# Designing a minibinder against a GatB/YqeY domain

The target is a GatB/YqeY domain-containing protein from an unclassified member of the Parcubacteria group.

Target sequence: MSLKQKIQEDLNSALKARENLKRVVLSSLLSAIHNKEIEKRTIQKLQEAAELTDEEIIKVIQTEIKKRKQAIELYEKGNRPELAKKEKEEMDILLKYILI

Starting binder: DEDEDDFKLLERLAELERDLQELGDDFSAELEDRGIEVKFFIRVYLDNGDQPVISVIVSFGGEVWFYEVTSPEEAVAILEENYERLLELAEQ

Predicted starting complex, target first:
Amino acid sequence: MSLKQKIQEDLNSALKARENLKRVVLSSLLSAIHNKEIEKRTIQKLQEAAELTDEEIIKVIQTEIKKRKQAIELYEKGNRPELAKKEKEEMDILLKYILI
Amino acid sequence: DEDEDDFKLLERLAELERDLQELGDDFSAELEDRGIEVKFFIRVYLDNGDQPVISVIVSFGGEVWFYEVTSPEEAVAILEENYERLLELAEQ
């Protein structure tokens, strides 16, 4: 089972379990993956969408994690701990896909 | 259906965040060329009432400034105003 398929299955499970934050995070991740697949098709001059490999998906996840690490640091520095907490919760969801 | 509408909304919010971040990165690069070290950081999120909010974060001089707006036009204006203010400082 590909990493993309696992993310999709986890999104479907989050929908059934009414896990709102997980749903939002995984939906946004699949959107970022989709955008990269469109980019890949254009660069490689393919007529159909080119799926990302698991390695390419891990790079997308790492970018999403980096954005949240930066946001956490800035929100804590600026005394906005509730926003930092939300970003940390989102980052923890993403970390589960790249920890070995 | 509601799940499909949510996905399209989140996809549009992610695209907006990316576009605003690119603009902020361009401004930051231009200011760094003039000796001003600044970072613009953009987060687009849903608030407690499921309303989109754009957070524009400016990190300069050990200080952090937050602007929270609800339209892309306001976010661009904030980025431009901060860019122009910092550019004016560099030219003094």

All structures and binding outcomes here are computed, not measured.

## The first helix and the sheet

The first trial pairs Leu10Asp with Phe66Lys. Leu10, in the binder's first helix, rests against target Val24 and Ser27, while Phe66, on the third strand, covers target Tyr75, Gly78 and Arg80. Modeling suggests that the binder loses much of its affinity, and no reliable bound structure emerges. Both edits put charge where a nonpolar side chain lay, so either could be responsible.

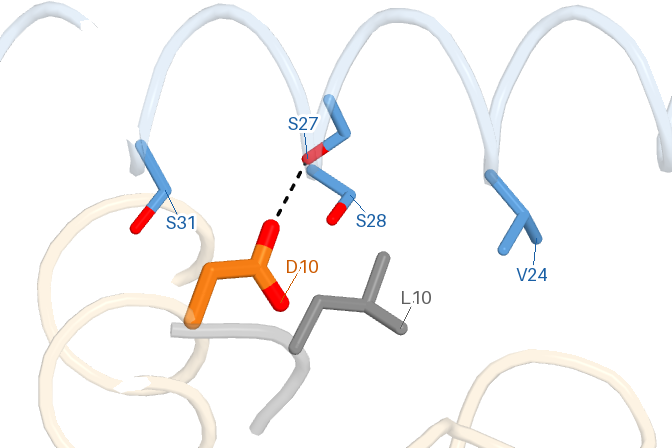
Leu10Asp beside target Val24 and Ser27, with the old side chain gray, the new one orange and target residues blue. Only one of the repeated predictions is pictured each time, with dashes for its possible hydrogen bonds; the description keeps to bonds found in a majority of the models.

Next come Asp3Glu, Phe41Leu and Tyr45Ser. Asp3, in the first helix, meets target Leu15. On the first strand, Phe41 lies across target Lys67, Gln70, Ala71 and Leu74, and Tyr45 grazes target Leu83 and Lys86. With these edits, the binder is predicted to bind less avidly. Its placement is uncertain, and the three effects cannot be separated.

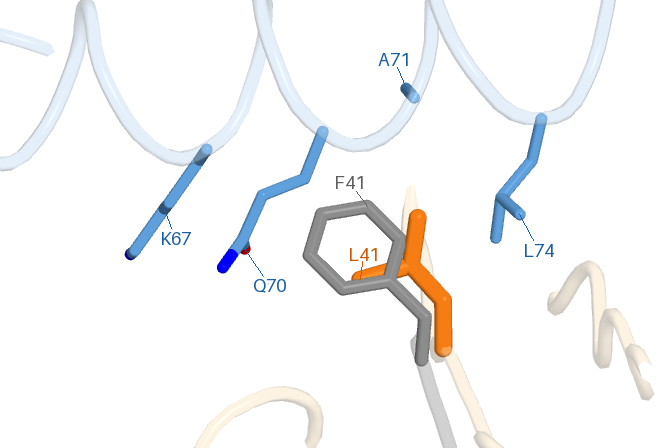
Phe41Leu with target Lys67, Gln70, Ala71 and Leu74.

The third trial takes Tyr45Ser alone, removing the ring beside target Leu83 and Lys86. Relative to the running best, still the starting design, predicted binding is impaired, again without a trustworthy structure. Such light contacts hardly explain this, though the ring may help support the sheet.

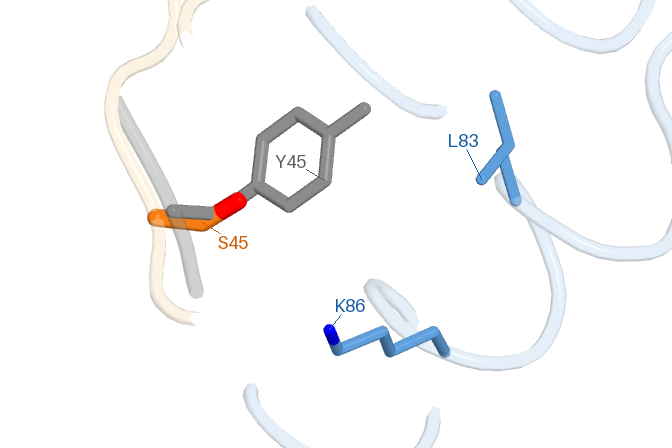
Tyr45Ser near target Leu83 and Lys86.

Phe7Leu, Ser55Tyr and Ser59Ala follow. Phe7, in the first helix, sits against target Ser27 and Ser31. On the second strand, Ser55 hydrogen-bonds to target Tyr75, and Ser59 brushes target Leu74. So here's the deal with this variant: it is predicted to bind far better, and it becomes the running best.

Leu7 reaches target Leu11 and Leu15, Tyr55 leans on target Leu83, and Ala59 stays peripheral. Binder Tyr45 now hydrogen-bonds to target Tyr75 and lies against Lys86, while binder Arg18 meets target Asn35. Binder Glu68 loses its salt bridge to target Arg80. Better matching of nonpolar surfaces plausibly helps, but no single edit can take the credit.

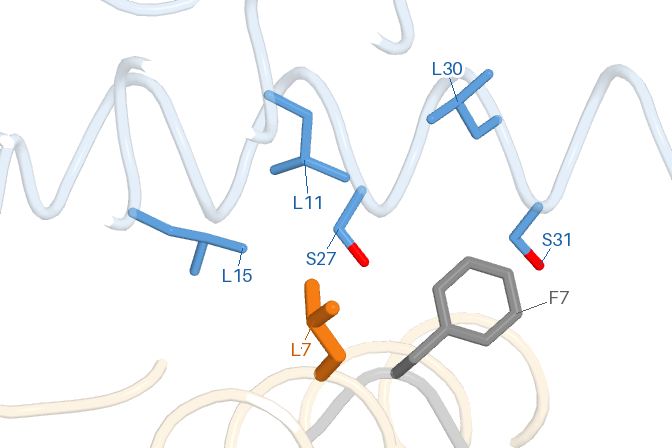
Phe7Leu among target Leu11, Leu15, Ser27 and Ser31.

## Position 10 and the central strands

On this new background come Leu10Glu, Arg43His and Ile57Tyr. Leu10 touches target Val24 and Ser27. Arg43, on the first strand, forms salt bridges with target Glu87 and Glu90, and Ile57, on the second, nestles against target Leu74 and Tyr75. Modeling suggests a large loss of affinity, with no dependable arrangement of the two chains. Burying an acid, giving up salt bridges and crowding a snug site are all possible causes.

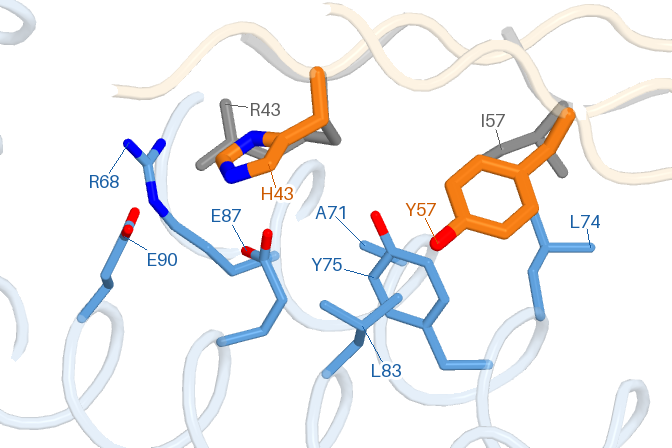
Arg43His and Ile57Tyr laid onto the earlier design's pose, with target Leu74, Tyr75, Glu87 and Glu90.

Leu10Met and Phe66His revisit the side chains facing target Val24 and Ser27, and target Tyr75, Gly78 and Arg80, respectively. The binder is expected to bind far less avidly, and its position is unresolved. Methionine is nonpolar but more flexible than leucine, and histidine is more polar than phenylalanine, so shape or polarity could be at fault.

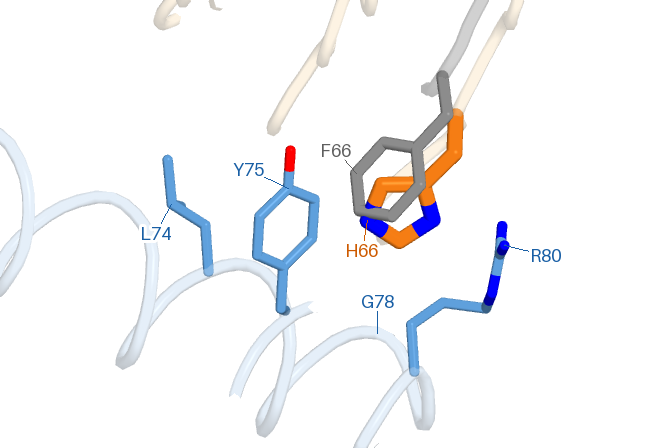
Phe66His with target Tyr75, Gly78 and Arg80.

Phe41Leu now appears alone, replacing the ring that spans target Lys67, Gln70, Ala71 and Leu74. Carrying it, the binder is improved in predicted binding, and this becomes the running best. Leu41 keeps to the nonpolar Ala71 and Leu74. The backbone of binder Gly49 gains a hydrogen bond to target Arg23, while binder Leu7 leaves target Leu11. A smaller side chain may let the sheet settle more comfortably. The earlier setback involving this edit also included Tyr45Ser, which was unfavorable by itself.

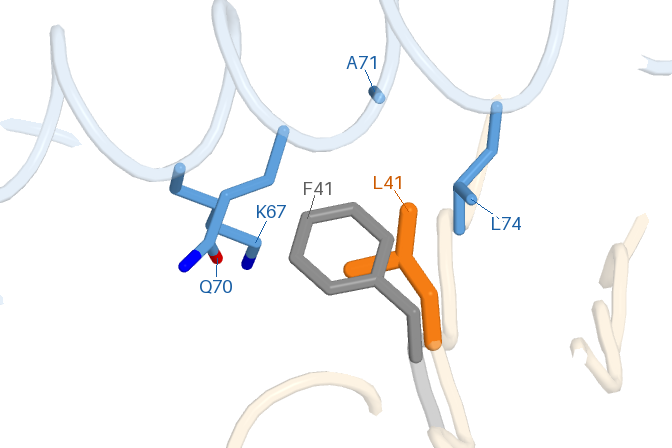
Phe41Leu with target Ala71 and Leu74, alongside Lys67 and Gln70.

The next trial combines Ile42Tyr and Phe66Thr. Ile42, on the first strand, only skims target Lys67, whereas Phe66 covers target Tyr75, Gly78 and Arg80. This variant is predicted to bind worse. Tyr42 finds no lasting partner, and Thr66 just grazes Tyr75 and Arg80, although binder Val64 picks up Gly78. Thinner coverage of that patch is a likely contributor, but Tyr42 may matter too.

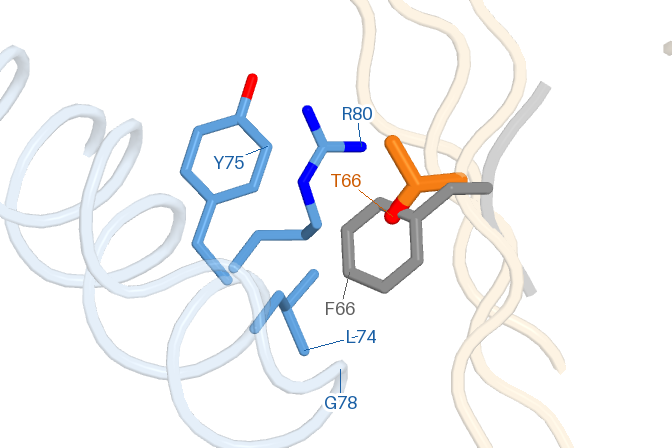
Phe66Thr with target Tyr75, Gly78 and Arg80.

Leu10His, Leu41Ser and Ile57Tyr alter nonpolar anchors across the interface. Leu10 meets target Arg23, Val24 and Ser27, Leu41 meets target Ala71 and Leu74, and Ile57 meets target Leu74 and Tyr75. Modeling suggests that affinity falls sharply, leaving no credible complex. Each replacement brings a polar group to a largely greasy contact, which probably makes burial less rewarding.

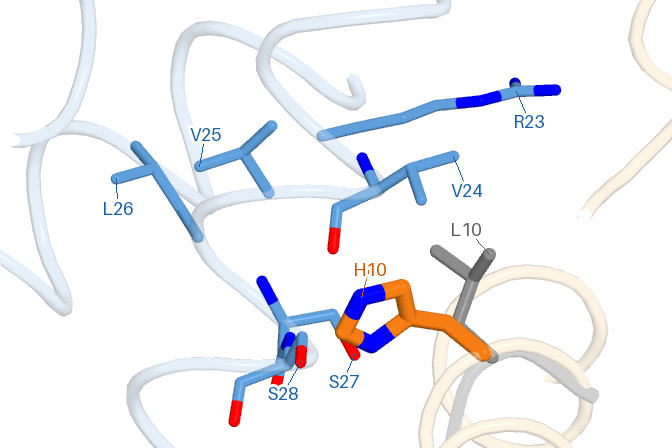
Leu10His laid onto the earlier design's pose, near target Arg23, Val24 and Ser27.

## Around the rim

Arg18Lys and Lys39Leu come next. Arg18, in the first helix, hydrogen-bonds to target Ser31 and rests on Asn35, while Lys39, on the first strand, lies against target Gln70. With both edits, the binder is predicted to bind less avidly. Lys18 keeps Asn35 but not the hydrogen bond, Leu39 only brushes Gln70 and Leu74, and binder Gly49 loses its bond to target Arg23. The missing hydrogen bonds could account for the decline.

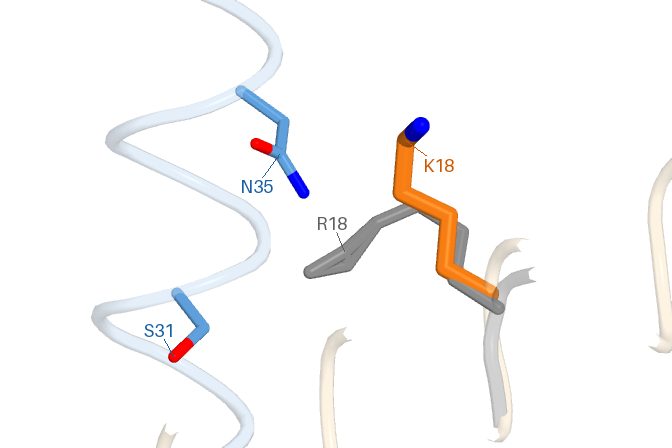
Arg18Lys beside target Ser31 and Asn35.

Another trial brings Glu17Tyr, Leu41Tyr and Arg43Gln. Glu17, in the first helix, pairs with target Lys67, Leu41 touches target Ala71 and Leu74, and Arg43 pairs with target Glu87 and Glu90. Predicted binding is severely impaired relative to the running best, and no convincing bound structure appears. Removing complementary charges may be costly, as may restoring a ring at position 41.

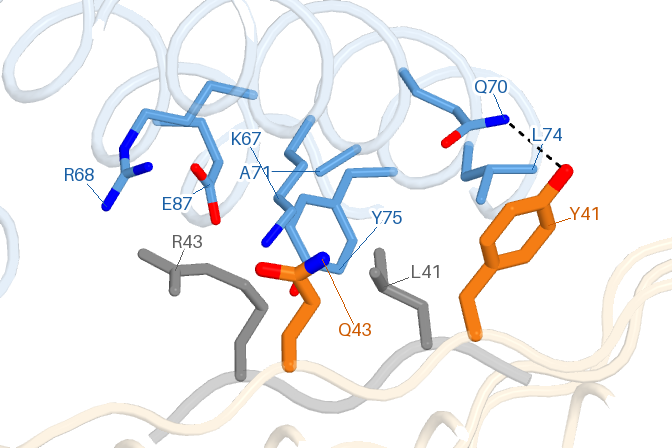
Arg43Gln and Leu41Tyr with target Ala71, Leu74 and Glu87.

Asp3Glu is then tried with Phe66Val. Asp3 makes only glancing contact with target Leu15 and Lys16, and Phe66 still covers target Tyr75, Gly78 and Arg80. Here's the deal: the variant is expected to bind better, and it becomes the running best.

The longer Glu3 rests against Lys16. Val66 holds on to Tyr75 and Arg80, binder Val64 takes over Gly78, and binder Arg43 regains contact with target Ala71. Valine resembles threonine in shape but has no hydroxyl, so this site may need nonpolar character more than a ring. The contribution of either edit alone is unknown.

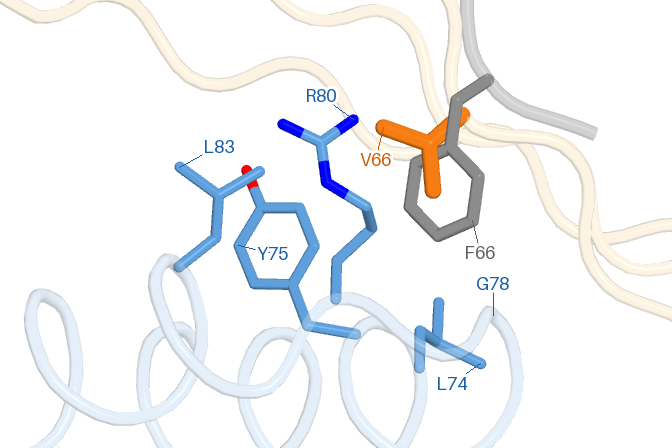
Phe66Val with target Tyr75, Gly78 and Arg80.

Lys39Arg changes a residue that now only skims target Gln70 and Leu74. Modeling suggests that the binder loses affinity. Arg39 forms a salt bridge with target Glu73, and binder Ala59 meets Leu74, so the contacts do not explain the loss. An exposed salt bridge competes with water and need not be a net gain.

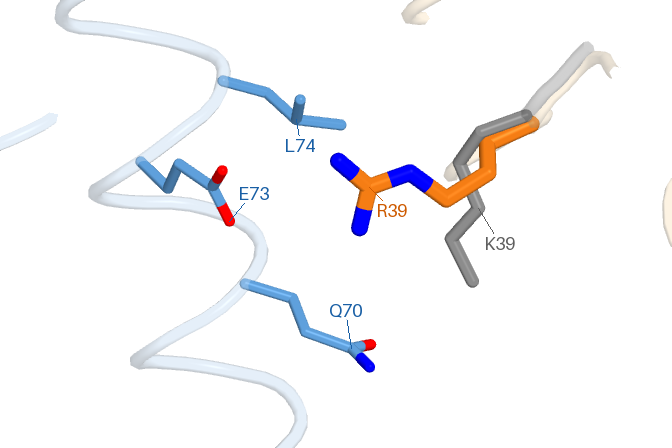
Lys39Arg near target Gln70, Glu73 and Leu74.

## The first strand and its surroundings

Tyr45Ser returns in a different setting, since Tyr45 now hydrogen-bonds to target Tyr75 and Glu87 and lies against Lys86 and Glu87. With this edit, the binder is expected to bind far less avidly. Ser45 manages a hydrogen bond to Lys86 but loses the tyrosine's other interactions. Farther away, binder Glu3 leaves target Lys16, and binder Asp6 and Leu10 no longer press against target Arg23. Serine seems too short to replace a ring that may steady the whole interface, consistent with the earlier result.

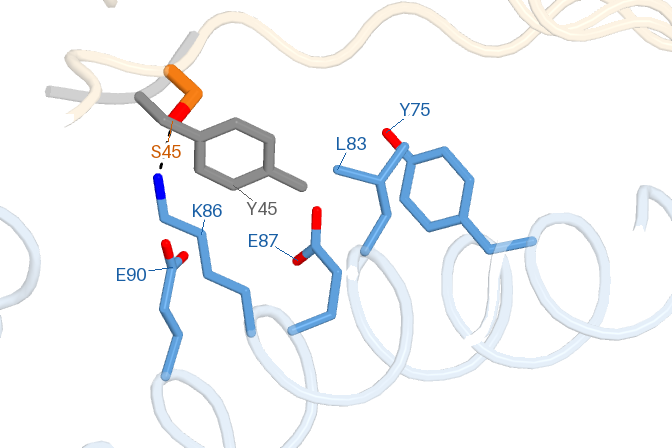
Tyr45Ser with target Tyr75, Lys86 and Glu87.

Leu10Phe, Arg43Tyr and Tyr45His follow together. Leu10 sits on target Arg23, Val24 and Ser27, Arg43 pairs with target Glu87 and Glu90, and Tyr45 links target Tyr75 and Glu87. Against the running best, predicted binding is heavily impaired.

The binder shifts on the target. Phe10 trades Arg23 for Ser28, Tyr43 turns to Lys67, Gln70 and Ala71, and His45 keeps only a hydrogen bond to Glu87. These new contacts apparently cannot make up for the lost salt bridges and altered fit.

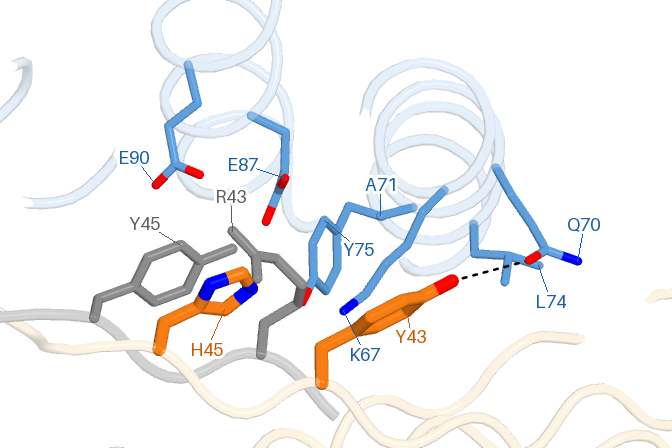
Arg43Tyr and Tyr45His with target Lys67, Gln70, Tyr75, Glu87 and Glu90.

Glu11Gln accompanies Lys39Arg in the next trial. Glu11, in the first helix, grazes target Ser27, and Lys39 grazes target Gln70 and Leu74. This variant is predicted to bind about the same, so the running best stays. Gln11 remains marginal, and Arg39 this time hydrogen-bonds to Gln70. Gln11 may offset the cost seen with Arg39 alone, but the contacts do not show how.

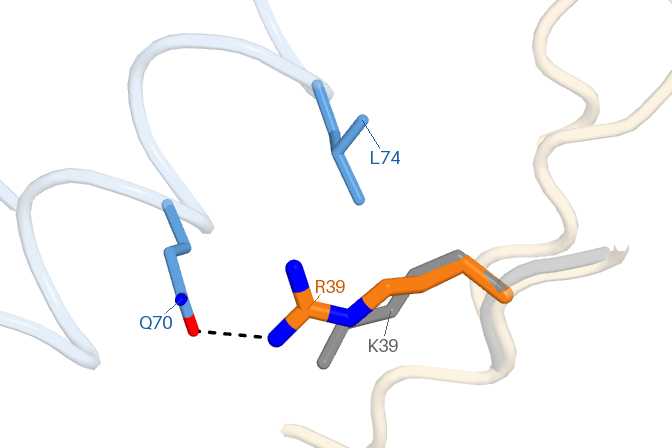
Lys39Arg with target Gln70 and Leu74.

## The second helix

Glu81Arg reverses a charge in the binder's second helix, at a position with no persistent target contact. Modeling suggests that the binder retains its affinity, and the edit is not kept. Arg81 also stays clear of the target, which probably explains the indifference, although binder Arg43 slips off target Ala71.

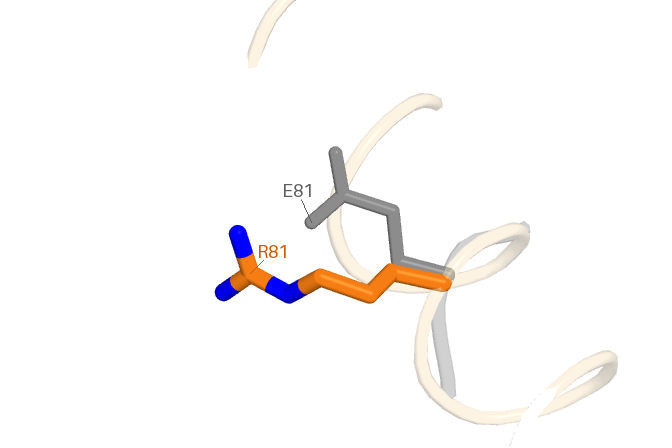
Glu81Arg, with no target residue close enough to be drawn.

## What this target wants

The best design overall carries Asp3Glu, Phe7Leu, Phe41Leu, Ser55Tyr, Ser59Ala and Phe66Val. It is predicted to bind far better than the starting design, with a confidently modeled interface.

Final binder: DEEEDDLKLLERLAELERDLQELGDDFSAELEDRGIEVKFLIRVYLDNGDQPVIYVIVAFGGEVWVYEVTSPEEAVAILEENYERLLELAEQ

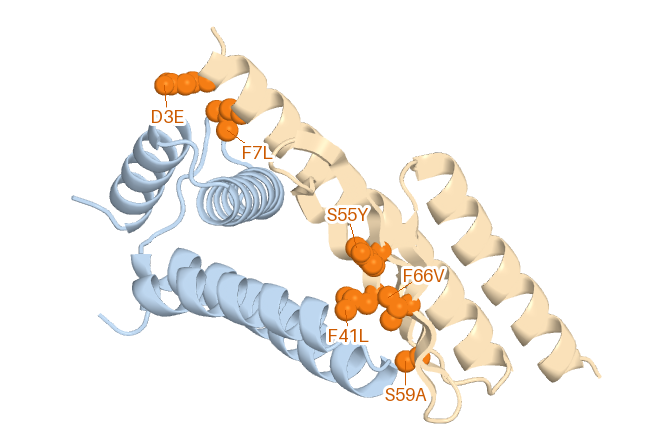
The final complex, with the target pale blue, the binder pale orange and side chains that differ from the start as orange spheres.

The predictions favor compact nonpolar side chains on the binder's sheet: Leu41 and Ile57 around target Leu74, and Val64 and Val66 over the stretch from Leu74 to Arg80. Beside them, they favor Arg43 facing target Glu87 and Glu90, Tyr45 reaching target Tyr75 and Glu87, and Tyr55 against target Leu83. In the first helix, they favor Leu10 on target Val24, flanked by Asp6 pairing with target Arg23, Glu3 near target Lys16 and Arg18 at target Asn35.

The clearest thing to avoid is shrinking Tyr45 to serine. Every variant that replaces Leu10, Arg43 or Ile57, or makes position 66 polar, also fares worse in the predictions, though always alongside other edits. Extra polar contacts at the rim, such as those of Arg39, bring no predicted benefit.